A nanobody against a Roseivivax marinus antitoxin domain

A tryptophan sits on a helix of the Xre/MbcA/ParS-like toxin-binding domain of a Roseivivax marinus antitoxin, in a site that mixes nonpolar side chains with two aspartates. The binder here is a nanobody. All structures come from modelling, and their effects on binding are calculated, not measured.

Target sequence: MTDHDDRASRLSPIQQRLLAAGRDSVRDLQAAYDALADLARTEPTLWSSVVGMLGDEHDARTWMLTPQMALDYRRPYDMLDDPKDRRELIDHITRISFGTYT

Starting nanobody, numbered sequentially: QVQLVESGGGSAQPGGSLRLSCAVSGSLFSNFSVGWFRQAPGKQRELVARIFSFANFINYADSVKGRFTISRDNGWNTVYLQSNSLKPEDSAVYYCNVRPINVEEFRKTDYWGQGTQVTVSS

The two are predicted to dock like this:
């Protein structure tokens, strides 16, 4: 009758959180983590900025995969492919980061 | 200088609730996070919840998600941890933490309170 909690309960806690944020398969969750790892290698300045903004890599990964109200409820991860969205994301990170200088 | 004082700890029965408070005094940075950590005897200190000064972002440990809620007043003078549906495994000393974010290296230091004990009977 229902597609119930048994499927979700077999997932790790991290996978369950990503499923609740709109990802609904283990392969998709792994692909997202792999893409974030690739971003750290291919765009180290961008990744370093997100890690610096949030204080560690764990929070940075969670933030990238969590819909953000300030970004019209888009996940930052989903803003990386379109050049206009990517620029908006970078500007957002810069604005937050710039405000920490004394 | 940032100073932190936790309160609201104590004893609870399983299924009960406690509200922890962290009084924050001193100068805060423009961007920071406030976190609640806990440490049980013989275990490493672990993150429970962290609230960031920006972006409406809150991060919870999986073990407390749905049971604990972190919040703060408008001026960041007090940060709260509402701890519901308490379990014996939640027994620990709870510490408040302030972490400056995106600051110069010599200012990258966490500030910690002295802790408040939470004991949930088994």
């Amino acid at each position: 009758m229902t597609d119930h909690d048994d499927r979700a309960s077999r997932l790790s806690p991290i996978q369950q959180r990503l499923l609740a944020a709109g990802r609904d398969s283990v392969r998709d969750l792994q692909a997202a983590y792999d893409a974030l790892a690739d971003l750290a290698r291919t765009e180290p300045t961008l990744w370093s900025s997100v890690v610096g903004m949030l204080g560690d890599e764990h929070d940075a990964r969670t933030w990238m995969l969590t819909p953000q109200m300030a970004l019209d409820y888009r996940r930052p991860y989903d803003m990386l492919d379109d050049p206009k969205d990517r620029r908006e994301l970078i500007d957002h990170i810069t604005r937050i980061s710039f405000g920490t200088y004394t | 200088q940032v100073q932190l004082v936790e309160s609201g700890g104590g004893s609870a029965q399983p299924g009960g609730s406690l509200r922890l408070s962290c009084a924050v005094s001193g100068s805060l940075f423009s961007n920071f996070s406030v976190g609640w950590f806990r440490q049980a005897p013989g275990k490493q200190r672990e993150l429970v919840a962290r609230i960031f000064s920006f972006a409406n972002f809150i991060n919870y440990a999986d073990s407390v998600k749905g049971r604990f809620t972190i919040s703060r007043d408008n001026g960041w003078n007090t940060v709260y941890l509402q701890s519901n549906s308490l379990k014996p495994e939640d027994s620990a000393v709870y510490y408040c933490n302030v972490r400056p974010i995106n600051v110069e290296e010599f200012r990258k230091t966490d500030y910690w309170g002295q802790g408040t004990q939470v004991t949930v009977s088994s």

At the outset, the binder's CDR2 lays Phe52, Phe54 and Phe57 across a patch that includes the target's Met53, Leu54, Trp63 and Ile96. The binder's Arg50 and Arg99 form salt bridges with the target's Asp59 and Asp56, respectively. Every edit below is to the binder.

The first candidate makes two CDR2 edits, phenylalanine 52 to tryptophan and alanine 55 to isoleucine. The phenylalanine rests on the target's Leu54 and Asp59, while the alanine grazes its Trp63 and Gln68. With these edits in place, predicted binding is much stronger, and this design becomes the current lead. The new tryptophan keeps the packing and adds a hydrogen bond to the target's Leu54 backbone, which phenylalanine cannot donate. The isoleucine reaches the target's Ile96, probably burying more nonpolar surface. Either or both may explain the gain.

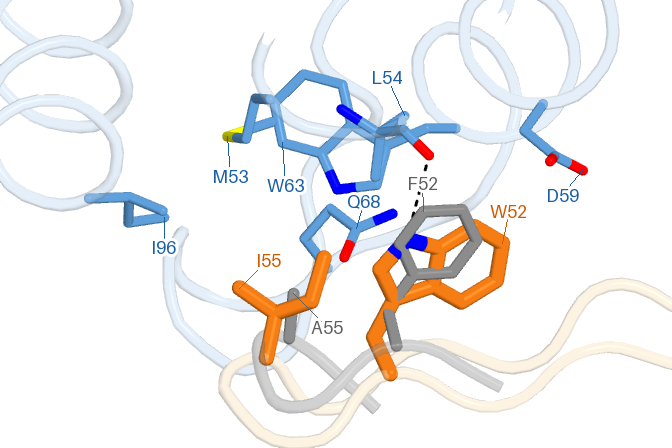
Phenylalanine 52 to tryptophan and alanine 55 to isoleucine near the target's Leu54, Asp59 and Ile96, with old side chains gray, new ones orange and target residues blue. Each close-up shows one of several predicted models, with close polar atoms joined by dashes; the text counts only contacts that most of the models share.

Next come arginine 50 to isoleucine and, in CDR3, asparagine 102 to glutamine. The arginine pairs with the target's Asp59, and the asparagine brushes its Ser97. The computed outcome is a greatly destabilized complex, so the current lead stays. No reliable pose emerges. Isoleucine cannot form a salt bridge, which is a plausible cause.

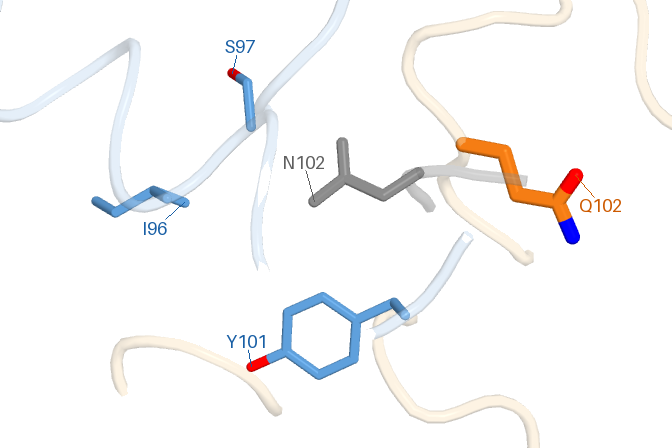
Asparagine 102 to glutamine, overlaid on the earlier pose near the target's Ile96 and Ser97.

Another candidate combines phenylalanine 54 to tryptophan with asparagine 102 to lysine. This phenylalanine lies against the target's Met53 and Ile96. The prediction flags a large affinity loss, and the edits are dropped. The binder's placement becomes uncertain, perhaps because the larger ring fits poorly, though the added charge could also matter.

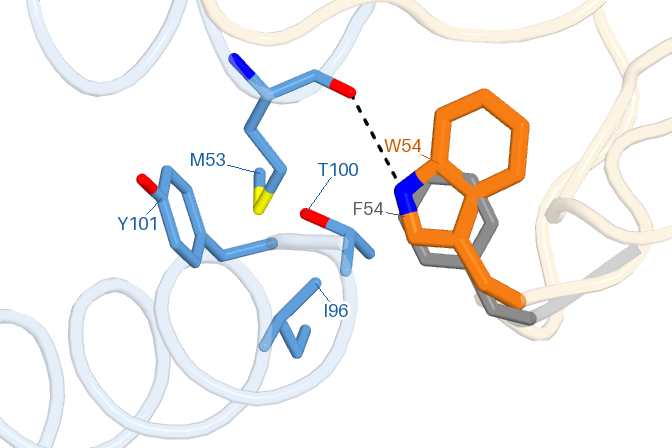
Phenylalanine 54 to tryptophan near the target's Met53 and Ile96.

Serine 30 to alanine, in CDR1, is paired with asparagine 102 to aspartate. The old residues only skim the target's Tyr101 and Ser97, respectively. What this variant does to predicted binding is reduce it, and the current lead stands. The pose shifts, and neither new residue keeps a steady contact. Small polar groups at the rim may help to position the binder.

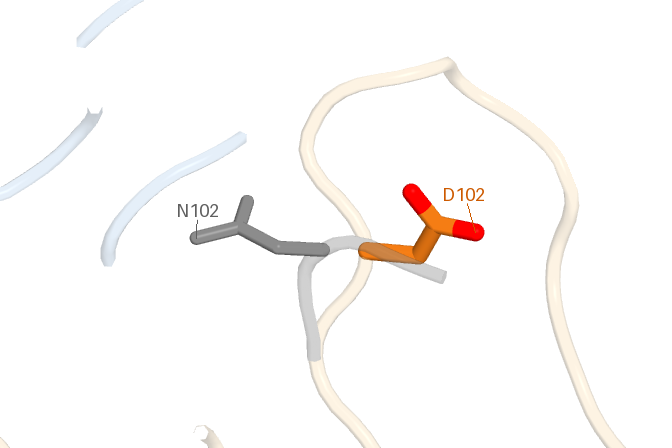
Asparagine 102 to aspartate, with the old binder overlaid on the new pose and no target residue close enough to draw.

The following candidate carries serine 30 to proline, serine 53 to asparagine and phenylalanine 57 to tryptophan. The serines make little or no contact, whereas the phenylalanine nestles among the target's Leu54, Thr62, Trp63 and Thr66. This binder is predicted to underperform the current lead badly and is set aside. It finds no convincing pose. The tryptophan may crowd its neighbours, or the proline may distort CDR1.

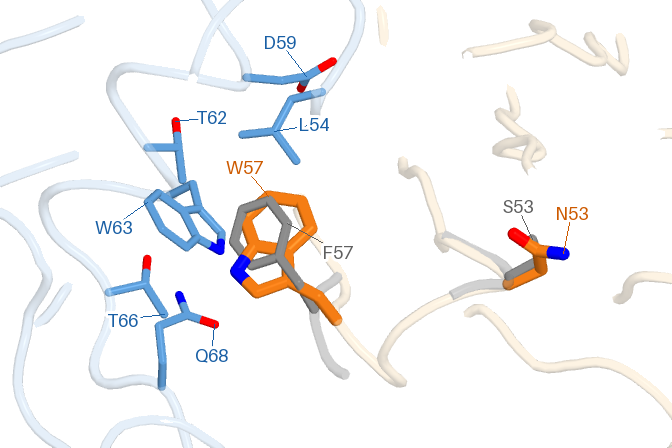
Phenylalanine 57 to tryptophan and serine 53 to asparagine, overlaid on the earlier pose near the target's Leu54, Thr62 and Trp63.

Serine 30 to alanine returns with asparagine 56 to valine, at a CDR2 position in light contact with the target's Gln68 and Met69. With both in place, modelled binding is far weaker than for the current lead, and neither is kept. The pose is unresolved, and such faint original contacts do not explain the loss.

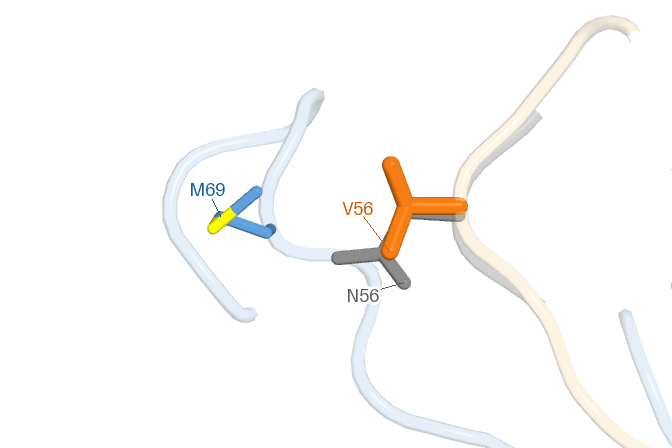
Asparagine 56 to valine, overlaid on the earlier pose near the target's Met69.

Three CDR2 edits follow: tryptophan 52 to phenylalanine, isoleucine 55 to leucine and asparagine 56 to proline. The old residues respectively bond to the target's Leu54 backbone, press on its Ile96 and graze its Gln68 and Met69. The predicted outcome is a much less stable complex, and all three are discarded. No dependable pose remains. Phenylalanine gives up a hydrogen bond, but the starting design docks with it, so the leucine or the rigid proline probably contributes.

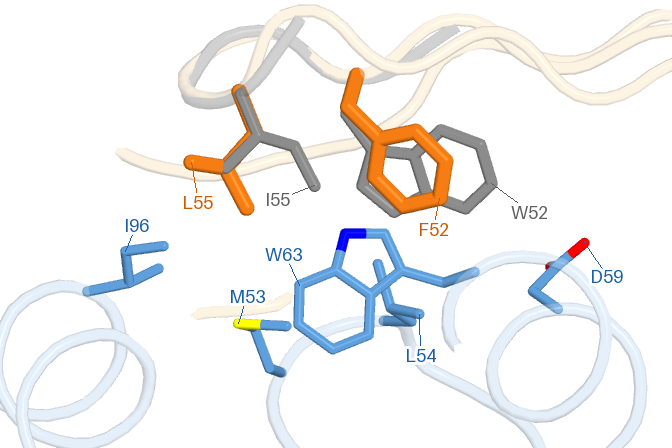
Isoleucine 55 to leucine and tryptophan 52 to phenylalanine, overlaid on the earlier pose near the target's Leu54 and Ile96.

Phenylalanine 57 to serine is tried with isoleucine 101 to threonine. The ring packs around the target's Trp63, while the CDR3 isoleucine skims the target from Gly52 to Gly55. The calculation flags a steep affinity loss, leaving the current lead in place. The model cannot settle on a pose, possibly because both edits remove nonpolar surface.

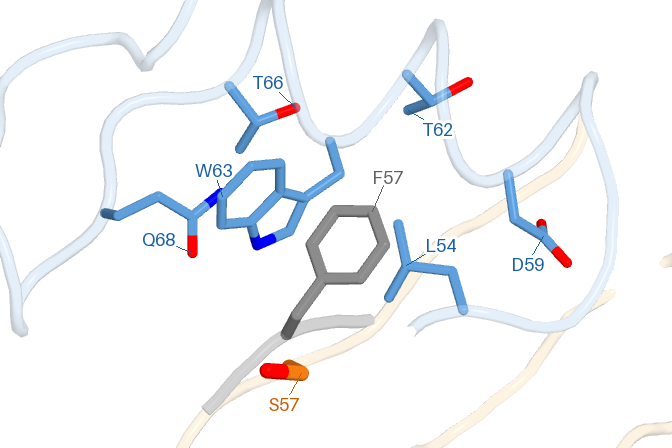
Phenylalanine 57 to serine, overlaid on the earlier pose near the target's Leu54 and Trp63.

The same two contacts are then changed by phenylalanine 57 to tyrosine and isoleucine 101 to leucine. This variant sharply reduces predicted binding and is not retained. Although both edits are conservative, the pose is again uncertain. The site may have no room or partner for the added hydroxyl, but the leucine's share is unknown.

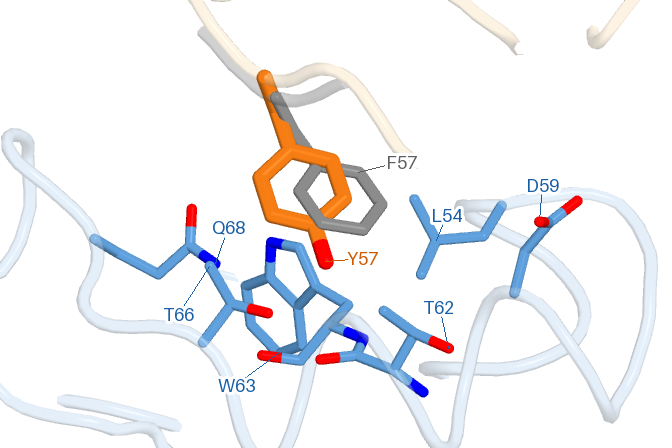
Phenylalanine 57 to tyrosine, overlaid on the earlier pose near the target's Thr62, Trp63 and Thr66.

The next candidate has arginine 50 to glycine, phenylalanine 57 to isoleucine and asparagine 59 to aspartate. The arginine and asparagine both engage the target's Asp59, and the ring lies against its Trp63. This binder is expected to fall far short of the current lead, which stays. It has no trustworthy pose. Removing a positive charge and adding a negative one probably repels the target's aspartate, on top of the loss of the ring.

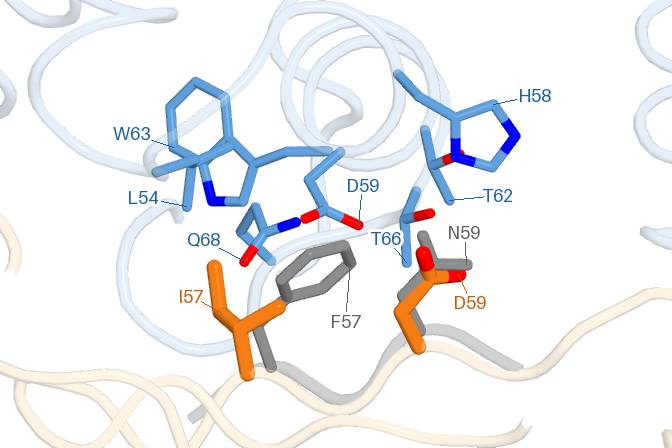
Phenylalanine 57 to isoleucine and asparagine 59 to aspartate, overlaid on the earlier pose near the target's Asp59, Thr62 and Trp63.

Asparagine 31 to leucine accompanies phenylalanine 54 to tryptophan. In the current lead, this CDR1 asparagine brushes the target's Ile96 and Tyr101, and the ring meets its Met53 and Ile96. With these edits, computed binding is much weaker, and they are dropped. No clear pose forms. A second loss with this tryptophan suggests a poor fit, without isolating it.

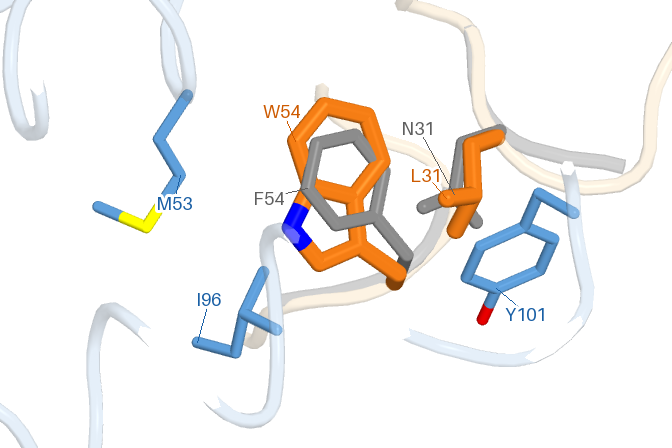
Phenylalanine 54 to tryptophan and asparagine 31 to leucine, overlaid on the earlier pose near the target's Met53, Ile96 and Tyr101.

Phenylalanine 57 to isoleucine now joins asparagine 102 to leucine, altering the contacts at the target's Trp63 and Ser97. The modelled outcome is severe destabilization, so the current lead is unchanged. The docking is unreliable. A branched side chain may be a poor substitute for a flat ring, and leucine also removes a polar group from the rim.

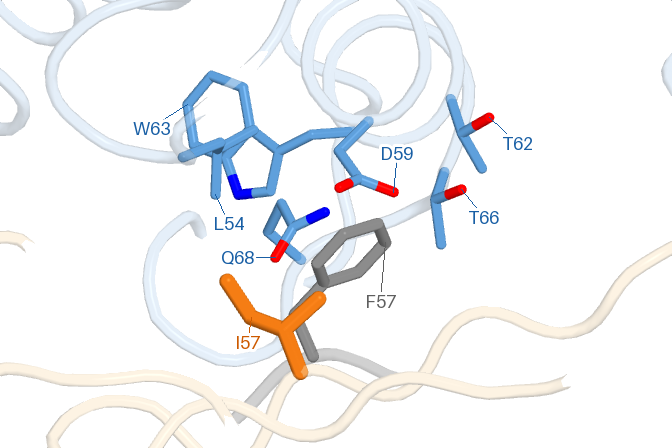
Phenylalanine 57 to isoleucine, overlaid on the earlier pose near the target's Leu54, Thr62 and Trp63.

A further candidate combines asparagine 31 to lysine, tryptophan 52 to tyrosine and asparagine 56 to aspartate. The asparagines make only glancing contacts, while the tryptophan holds the target's Leu54 and Asp59. The prediction flags an affinity gain, and this becomes the current lead. The lysine hydrogen-bonds to the backbone of the target's Ile96 and Ser97. The tyrosine retains the bond to the target's Leu54 and adds one to its Asp59. The new aspartate remains peripheral, while the binder's Arg50 gains a salt bridge to the target's Asp56. The extra polar contacts probably help, though no single edit can be credited.

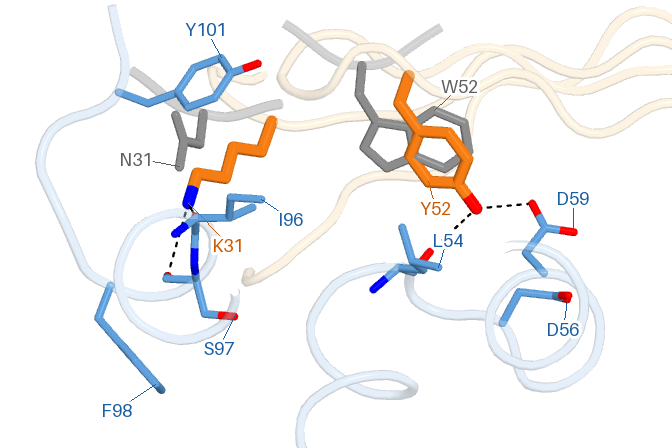
Tryptophan 52 to tyrosine and asparagine 31 to lysine near the target's Leu54, Asp59, Ile96 and Ser97.

On that background come isoleucine 55 to tryptophan and arginine 99 to asparagine. The isoleucine touches the target's Leu54 and Ile96, and the CDR3 arginine engages its Asp56 and Gly55 backbone. This variant greatly reduces expected binding and is set aside. Its pose is undetermined. The missing salt bridge and the added bulk are both plausible causes.

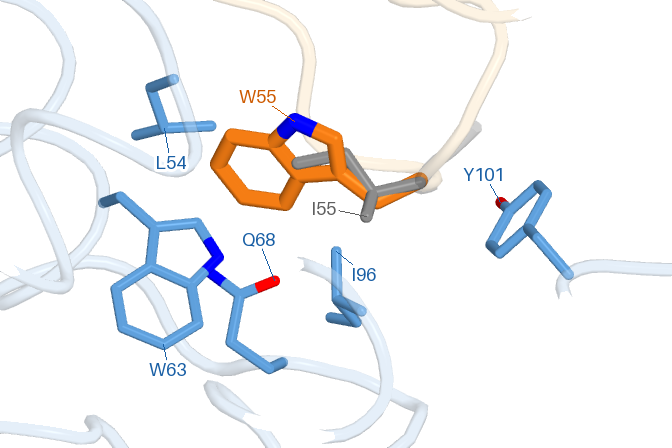
Isoleucine 55 to tryptophan, overlaid on the earlier pose near the target's Leu54, Trp63 and Ile96.

Serine 53 to tryptophan is paired with isoleucine 55 to methionine. The serine has no steady partner, unlike the isoleucine on the target's Leu54 and Ile96. This binder is predicted to trail the current lead by a wide margin and is not kept. The tryptophan does reach the target's Ile96 and Tyr101, but the methionine makes no lasting contact, and the binder's Lys31 trades its two backbone bonds for one to the target's Gly99. The new packing apparently fails to repay what is lost.

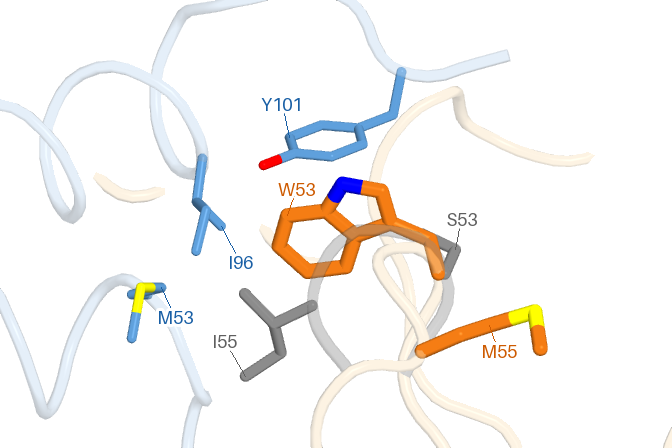
Isoleucine 55 to methionine and serine 53 to tryptophan near the target's Met53, Ile96 and Tyr101, with the old binder overlaid on the new pose.

Next are phenylalanine 54 to isoleucine and phenylalanine 57 to isoleucine, replacing the rings against the target's Ile96 and Trp63. With both in place, predicted binding is far weaker, and the current lead remains. No credible pose is found, suggesting that nonpolar character alone is insufficient without the right shape.

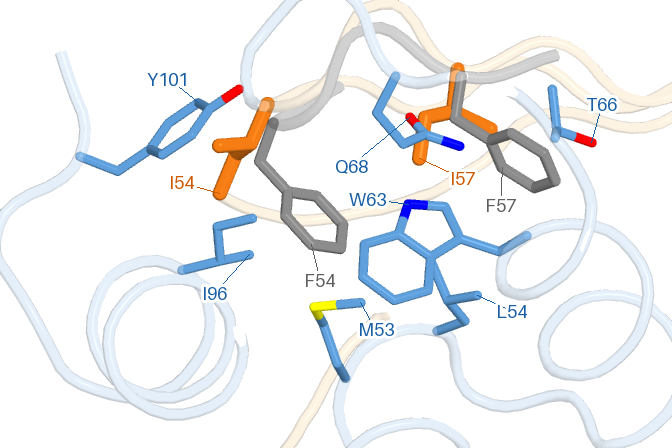
Phenylalanines 54 and 57 to isoleucine, overlaid on the earlier pose near the target's Met53, Trp63 and Ile96.

Tyrosine 52 to leucine comes with phenylalanine 54 to tyrosine. The old tyrosine bonds to the target's Leu54 and Asp59, and the phenylalanine covers its Met53 and Ile96. The computed outcome is a strongly destabilized complex, and both edits are dropped. The pose is doubtful. Leucine cannot make those hydrogen bonds, and the new hydroxyl may sit poorly on a nonpolar patch.

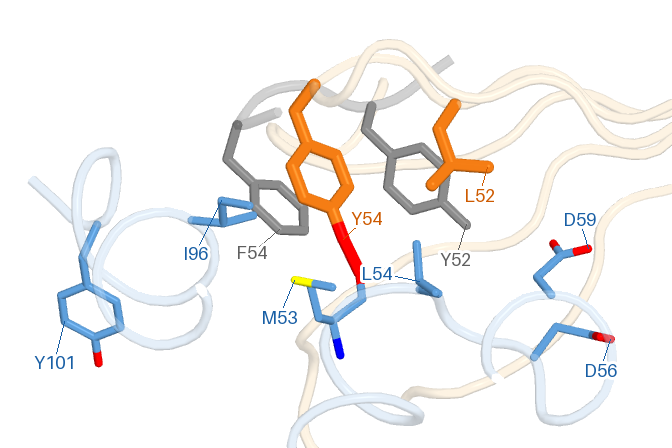
Phenylalanine 54 to tyrosine and tyrosine 52 to leucine near the target's Met53, Leu54, Asp59 and Ile96.

Tyrosine 52 to tryptophan is combined with serine 53 to asparagine. The tyrosine holds the target's Leu54 and Asp59, while the serine has no steady contact. The prediction flags an affinity gain, making this the current lead. The tryptophan keeps the packing and the backbone bond, but not the bond to the target's Asp59, and the asparagine finds no steady partner. The binder's Phe57 regains the target's Thr66, while its Arg50 loses the target's Asp56. These contacts do not readily explain the improvement.

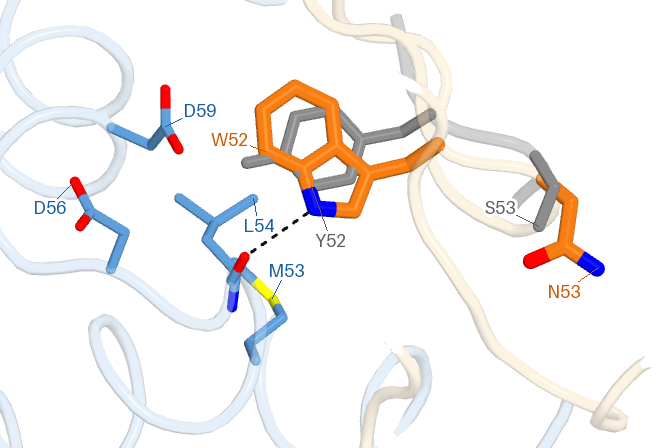
Tyrosine 52 to tryptophan and serine 53 to asparagine near the target's Met53, Leu54 and Asp59.

This last design is the best overall, with predicted binding far stronger than at the start and a moderately confident interface. It carries forward Lys31, Trp52, Asn53, Ile55 and Asp56.

Final nanobody: QVQLVESGGGSAQPGGSLRLSCAVSGSLFSKFSVGWFRQAPGKQRELVARIWNFIDFINYADSVKGRFTISRDNGWNTVYLQSNSLKPEDSAVYYCNVRPINVEEFRKTDYWGQGTQVTVSS

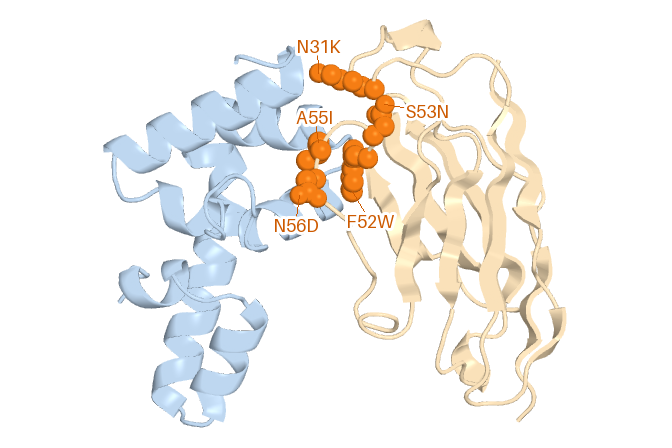
The whole final complex, with the target pale blue, the binder pale orange and side chains that differ from the start as orange spheres.

The predictions favor a nonpolar CDR2 core surrounded by hydrogen-bond donors. Binder position 52 suits an aromatic side chain that can bond to the target's Leu54 backbone, either tryptophan or tyrosine. The binder's Phe54 and Ile55 cover the target's Ile96, and its Phe57 fits among the target's Leu54, Thr62, Trp63 and Thr66. Around this core, the binder's Arg50 and Asn59 meet the target's Asp59, its Arg99 meets the target's Asp56, and its Lys31 and Asn102 bond to the target's backbone at Ile96 and Ser97.

The predictions disfavor removing either arginine, placing an acid opposite the target's Asp59, or replacing the binder's Phe54, Ile55, Phe57 or Asn102, even with similar residues. Because every candidate combines edits, these preferences are inferences from the series as a whole.